# Side-chain replacements in a nanobody against a putative gamma-glutamylcyclotransferase

The target is a putative gamma-glutamylcyclotransferase from Pseudomonadota.

Target sequence: MQNNDADALVNLRPENLFIYGSLAPGCPNHHIVDHIQGEWQPGTVEGYLVPKGWGAAMGFPGIVVTGSTKPKEKVKGMMLSSSQLRDNWAMLDDFEGEQYERIIVPVKLESGHIVDAYIYQIKPSK

Starting nanobody, numbered sequentially along the chain: QVQLQESGGGLVQPGGSLRLSCAASGSISRFSALGWYRQPPGKQREWVATIFSKGRIKYADSVKGRFAISRDNAKNTVYLQMNDLKPEDTAVYYCNAARPFESSWGQGTQVTVSS

Here is the predicted structure of the unmutated complex.
Amino acid sequence: MQNNDADALVNLRPENLFIYGSLAPGCPNHHIVDHIQGEWQPGTVEGYLVPKGWGAAMGFPGIVVTGSTKPKEKVKGMMLSSSQLRDNWAMLDDFEGEQYERIIVPVKLESGHIVDAYIYQIKPSK
Amino acid sequence: QVQLQESGGGLVQPGGSLRLSCAASGSISRFSALGWYRQPPGKQREWVATIFSKGRIKYADSVKGRFAISRDNAKNTVYLQMNDLKPEDTAVYYCNAARPFESSWGQGTQVTVSS
């Protein structure tokens, strides 16, 4: 039996996902996440966009946050806060596929607050 | 760009079954997600079921245990088996094929559950 008190506390907290590509509200794949109930807030992440990943040719370049030697820039997007994300990480990982990895990054909200969120970045190449 | 065409809709009595098919004009194996959505009369489109490229399947709570999504890559076809149909399942059903930069929708097929 797992530690049920720790699991219960984690399950009560909303988790955060920062979306800078096609899953965002108003974008072509938003329907993939539309069933996840939560709060959407605009924000920015520091990283740089590369012409790599599934969406690059369609105007959705991938972000690189770790391992880059280039100066980072502000990348706009939307942060989803939801207690339902814990039940959806596996499908999101499947959807994004092998070119992306999920990492934690600081997100600056329009309020000025900085909040940790998951993001899908392009896997670093060797 | 893949073209999607749904078929198999129709009029059925409560408790009945229908099998929907979604034929693709090209390979469906390249998509991350294949799914079914529905638009009930006077309501917004809602999610029904998705099958992902690695085999994970998810269903909306309202259809769990009654509907089954499947795929046949050799025939480039996605299926939705609908059992124990209820009047609230009445809707236009749409097929979707998606990957991070590509999304294609079918034209829809009407399902009507009525005595």

All structures and outcomes described here are computed rather than measured, and real binding may differ.

## Phe101Gly

The first design removes the aromatic ring of Phe101, in the binder's CDR3 loop, which rests against the target's Trp54 and Gly55. Grafting Phe101Gly onto the starting nanobody improves its predicted grip on the target, and this design becomes the baseline.

The backbone of Gly101 forms a hydrogen bond to target Ser22, and the neighbouring binder Pro100 gains a backbone-to-backbone hydrogen bond with target Gly55. A small, flexible residue probably lets the loop settle closer to this surface.

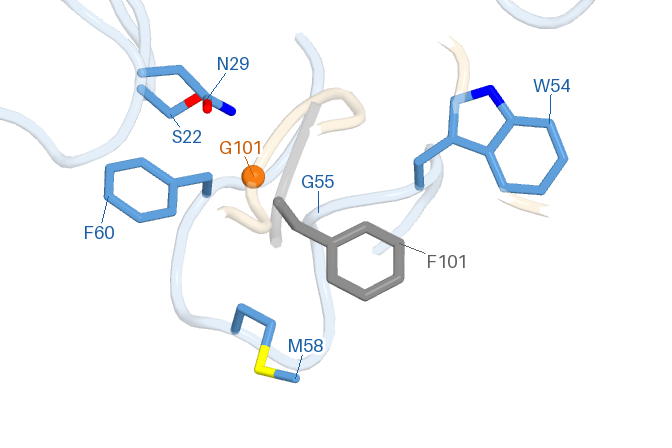
Phe101Gly near target Ser22, Trp54 and Gly55, with the old side chain in gray, the new residue in orange and the target's residues in blue. In every panel, a dashed line is a polar contact in that particular model; only those that persist from model to model count as bonds in the text.

## Ala33Leu

Ala33, in CDR1, sets its methyl group against target Phe95, and leucine offers a larger hydrophobic group. With Ala33Leu introduced, the predicted affinity falls sharply, and alanine stays.

The model cannot place this binder reliably, so its contacts are unknown. The space beside Phe95 may be too shallow for leucine, however compatible its chemistry.

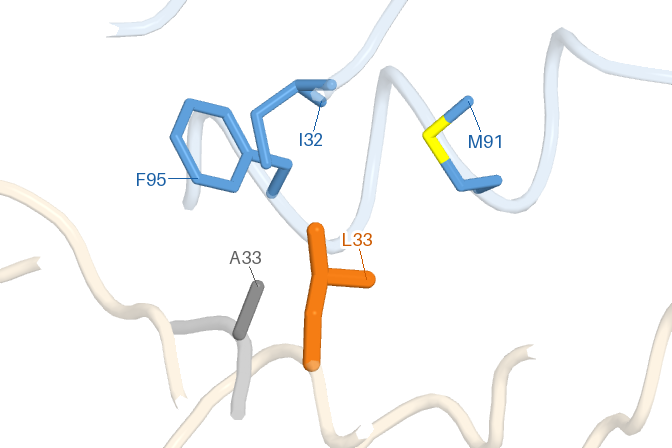
Ala33Leu with target Ile32, Met91 and Phe95.

## Arg56Lys

Arg56, in CDR2, lies along the target's helical Ala90 and Met91 and forms a salt bridge with Asp94. Swapped into the baseline, Arg56Lys severely impairs modelled binding and is set aside.

No dependable binding arrangement emerges. Since lysine is also positive, charge alone seems insufficient, and the site may need the reach and the flat, hydrogen-bonding guanidinium group of arginine.

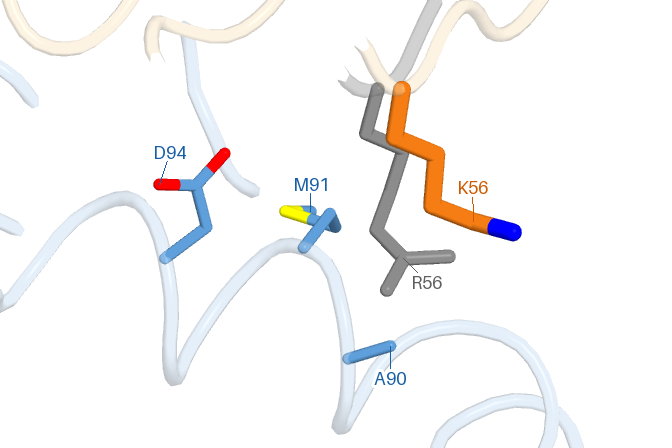
Arg56Lys beside target Ala90, Met91 and Asp94.

## Pro100Ile

Pro100, in CDR3, nestles against target Trp54, Phe95, Glu96 and Tyr100, while its backbone bonds to that of Gly55. With Pro100Ile, the binder is expected to bind far less tightly, so the baseline keeps proline.

The modelled complex is too uncertain to yield contacts. Proline's compact ring often fits well against aromatic side chains and also restrains the backbone, and isoleucine probably reproduces neither property.

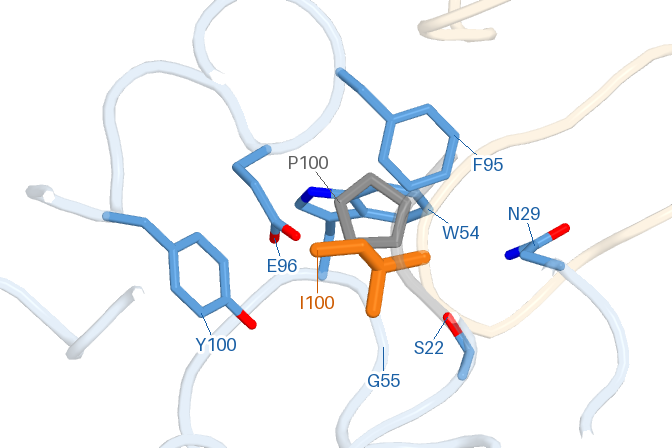
Pro100Ile among target Trp54, Gly55, Phe95, Glu96 and Tyr100.

## Ser103Pro

Further along CDR3, Ser103 touches target Pro28 and hydrogen-bonds both to that residue's backbone and to Asn29. Grafting Ser103Pro onto the baseline greatly loosens its predicted grip, and the replacement is dropped.

The binder's position becomes uncertain. Proline has neither a hydroxyl nor a backbone NH, so it cannot donate hydrogen bonds to this target loop, and it may also distort CDR3.

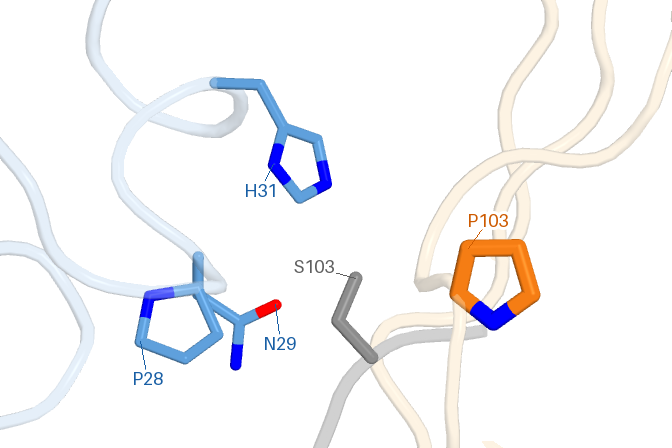
Ser103Pro laid onto the baseline's pose, with target Pro28, Asn29 and His31.

## Gly101Pro

This design returns to CDR3 position 101, where the glycine backbone bonds to target Ser22. With Gly101Pro introduced, the computed affinity drops steeply, and glycine remains.

The prediction offers no trustworthy complex. Glycine outperforms both bulky phenylalanine and rigid proline, which suggests that the position needs backbone freedom, minimal bulk or both.

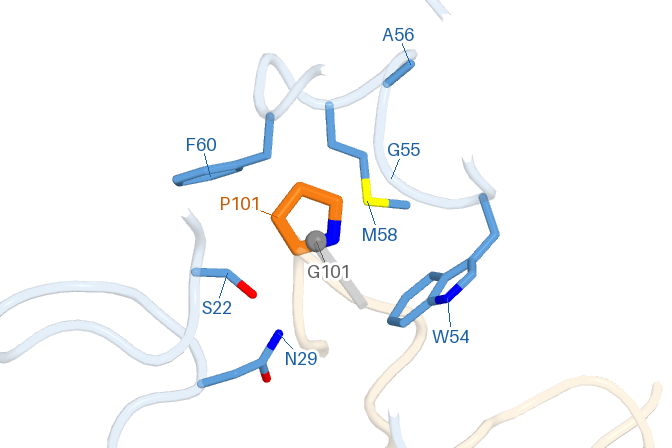
Gly101Pro near target Ser22, Asn29, Trp54 and Gly55.

## Ser32Asn

Ser32, in CDR1, leans on target Phe95 and hydrogen-bonds to its backbone. Swapped into the baseline, Ser32Asn boosts predicted binding and is carried forward alongside Phe101Gly.

Asn32 makes the same kinds of contact with Phe95, so the contacts alone do not explain the gain. Its longer amide side chain may reach the target backbone with better geometry.

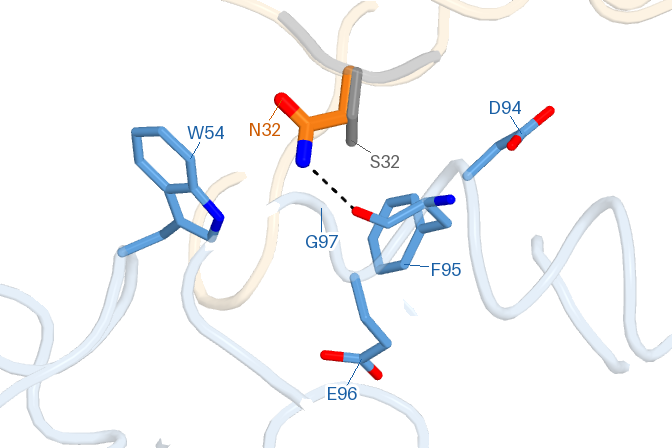
Ser32Asn with target Trp54, Asp94, Phe95 and Glu96.

## Ala98Trp

Ala98, in CDR3, only grazes target Asn29, His31, Ile32 and Phe95, and tryptophan presents much more surface to them. With Ala98Trp, the binder is expected to bind much more weakly, and the baseline stands.

The model finds no convincing way to seat this design. Alanine's light contacts need not signal spare room, and an indole ring here plausibly forces the two surfaces apart.

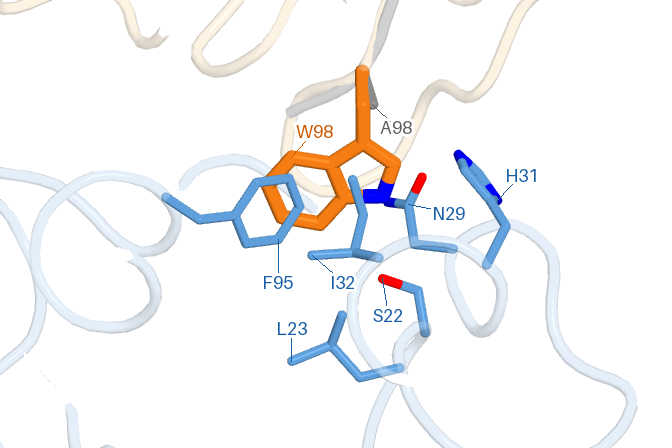
Ala98Trp laid onto the baseline's pose, amid target Asn29, His31, Ile32 and Phe95.

## Arg56Gly

Here the CDR2 side chain that covers target Ala90 and Met91 and pairs with Asp94 is removed altogether. Grafting Arg56Gly onto the baseline loosens its modelled grip considerably, so arginine is retained.

Gly56 makes no consistent contact with the target. Binder Phe52 loses its packing against target Asp94 and Phe95, as does binder Lys58 against target Met91. New hydrogen bonds join binder Tyr37 to the backbone of target His31, and binder Ser53 and the Lys54 backbone to target Asp94, but they apparently do not compensate. Together with the lysine result, this suggests that arginine specifically anchors CDR2 on the helix.

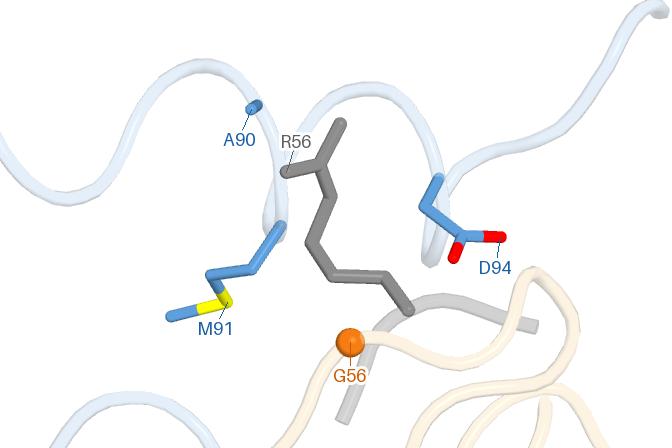
Arg56Gly opposite target Ala90, Met91 and Asp94.

## Lys58Gln

Lys58, also in CDR2, lies against target Met91 and hydrogen-bonds to Asn88 and the backbone of Asp87. With Lys58Gln introduced, the predicted affinity holds roughly steady, and the baseline keeps lysine.

Gln58 preserves the contact with Met91 without those hydrogen bonds. They probably contribute little, as is common for polar contacts that compete with water.

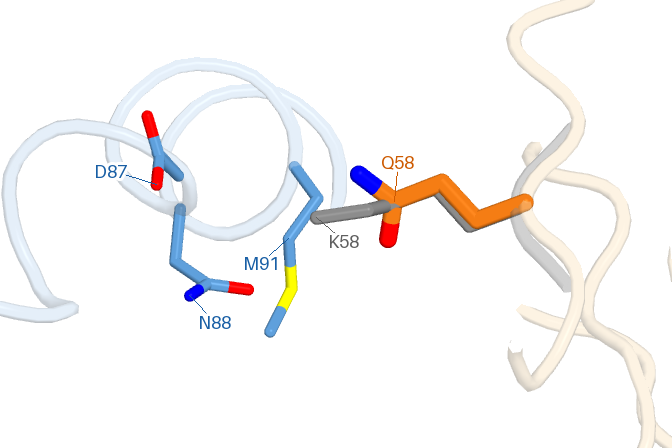
Lys58Gln with target Asp87, Asn88 and Met91.

## Ser103Thr

In the current baseline, Ser103 of CDR3 touches target Pro28 and hydrogen-bonds to Asn29. Swapped in, Ser103Thr does not appreciably alter computed binding and is not adopted.

Thr103 maintains both interactions. Its hydroxyl appears to do the work of serine's, as proline could not, while the added methyl group brings no evident benefit.

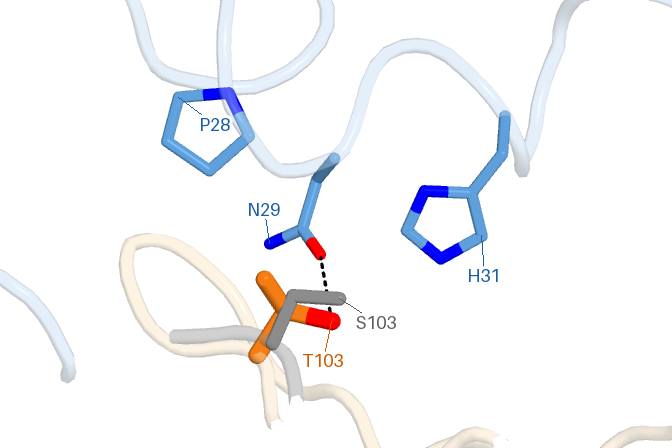
Ser103Thr beside target Pro28, Asn29 and His31.

## Lys54Asn

Lys54, in CDR2, runs alongside target Asp94 and forms a salt bridge with Glu98. With Lys54Asn, the binder is expected to bind far less tightly, and lysine stays.

Asn54 hydrogen-bonds to Asp94, but the salt bridge is gone. Binder Arg56 also stops resting on target Ala90 and Met91, and binder Lys58 loses its bond to the backbone of target Asp87. A long, positive side chain at this acidic patch seems to help hold the rest of CDR2 in place.

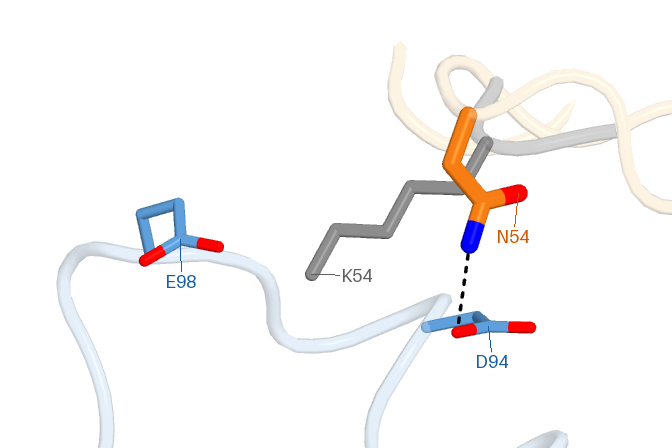
Lys54Asn with target Asp94 and Glu98.

## Asn96Asp

Asn96, at the base of CDR3, both touches and hydrogen-bonds to target His31. Aspartate has nearly the same shape but carries a negative charge. Grafting Asn96Asp onto the baseline loosens its predicted grip, and the replacement is discarded.

Asp96 keeps both interactions with His31, although binder Ser103 no longer rests on target Pro28. The cost of partly burying a charge may account for the decline.

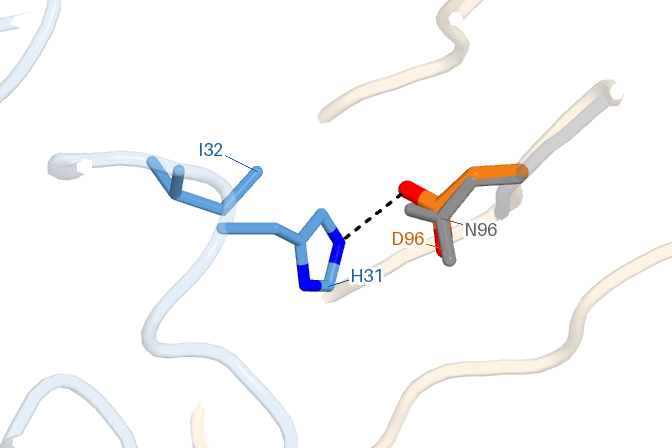
Asn96Asp next to target His31 and Ile32.

## Arg99Asn

In the baseline, Arg99 of CDR3 engages the target only through a hydrogen bond from its own backbone to target Asn29. With Arg99Asn introduced, the predicted affinity rises, and the replacement joins Phe101Gly and Ser32Asn in the baseline.

Asn99 keeps that bond and lies against target Trp54, as arginine does in the starting design. Meanwhile, the hydrogen bonds from binder Pro100 to target Gly55 and from binder Gly101 to target Ser22 disappear, as does the contact of binder Phe52 with target Phe95. A shorter, neutral side chain may sit more easily beside Trp54, but these mixed changes do not clearly explain the gain.

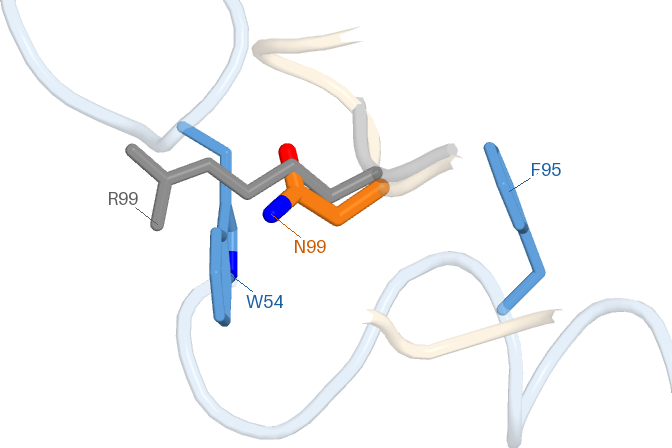
Arg99Asn with target Trp54 and Phe95.

## Ser103Ile

Ser103 of CDR3 now touches target Pro28 and hydrogen-bonds to both its backbone and Asn29. Swapped into the baseline, Ser103Ile impairs modelled binding, so serine remains.

Ile103 presses against target Pro28 and His31 but forms no hydrogen bonds with the target. Since threonine is tolerated while isoleucine and proline are not, the hydroxyl probably matters more than added hydrophobic surface.

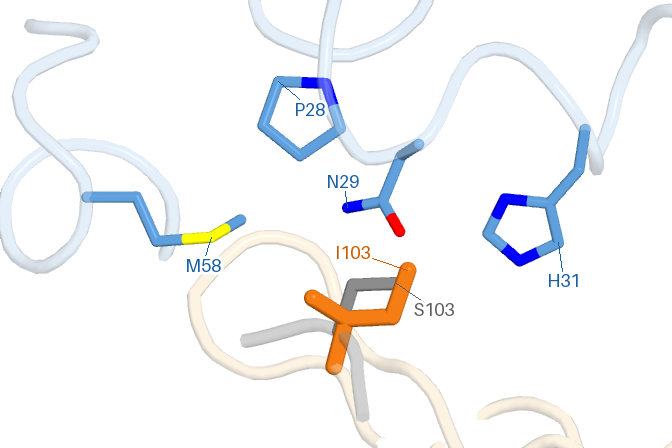
Ser103Ile near target Pro28, Asn29, His31 and Met58.

## Ala98Glu

This design puts a longer, acidic side chain in place of CDR3's Ala98, which lightly brushes target Asn29, His31, Ile32 and Phe95. With Ala98Glu, the binder is expected to bind much less tightly, and alanine is kept.

The model settles on no reliable complex. Glutamate and tryptophan differ in chemistry but are both larger than alanine, so crowding is the simplest shared explanation, perhaps compounded here by a buried charge.

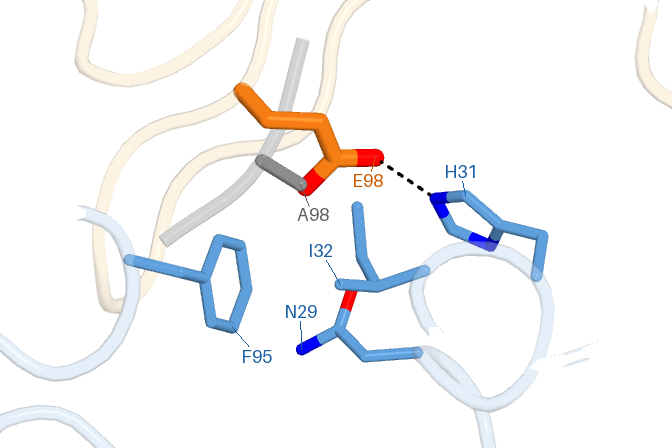
Ala98Glu amid target Asn29, His31, Ile32 and Phe95.

## Ser32Asn, Arg99Asn and Phe101Gly together

The best design overall carries Ser32Asn, Arg99Asn and Phe101Gly. It is predicted to bind far better than the starting nanobody, although its interface is modelled with only moderate confidence.

Final sequence: QVQLQESGGGLVQPGGSLRLSCAASGSISRFNALGWYRQPPGKQREWVATIFSKGRIKYADSVKGRFAISRDNAKNTVYLQMNDLKPEDTAVYYCNAANPGESSWGQGTQVTVSS

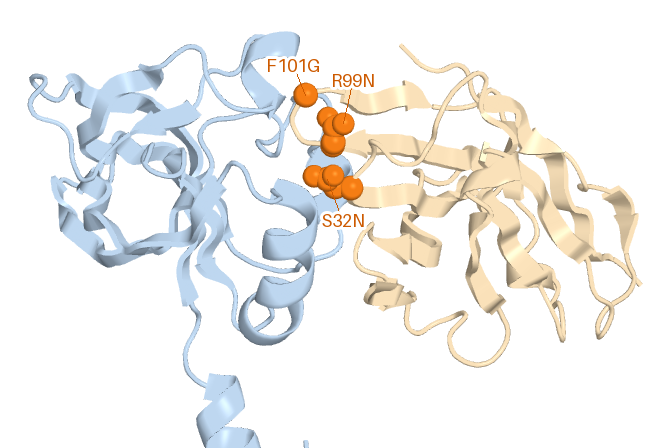
The whole final complex, with the target in pale blue, the binder in pale orange and the replacements Ser32Asn, Arg99Asn and Phe101Gly as orange spheres.

The predictions favor compact residues around the target's Trp54 and Phe95: proline at binder position 100, asparagine at 32 and 99, alanine at 33 and 98, and a flexible glycine at 101. Along the target's stretch from Ala90 to Glu98, they favor long, positive side chains, with binder Arg56 pairing with target Asp94 and binder Lys54 with target Glu98. Binder position 58 accepts either lysine or glutamine.

Near the target's Pro28, Asn29 and His31, the preference is for a neutral amide at binder position 96 and a small hydroxyl-bearing residue at 103. Aromatic binder residues complete the modelled interface, though their importance is untested: Tyr37 and Trp105 meet target His31, Trp47 meets His35, and Phe52 meets Met91 and Asp94.

In the binder, the predictions argue against enlarging Ala33 or Ala98, giving up Pro100, placing proline at 101 or 103, removing the hydroxyl at 103, making position 96 acidic, neutralizing Lys54, or replacing Arg56, even with lysine.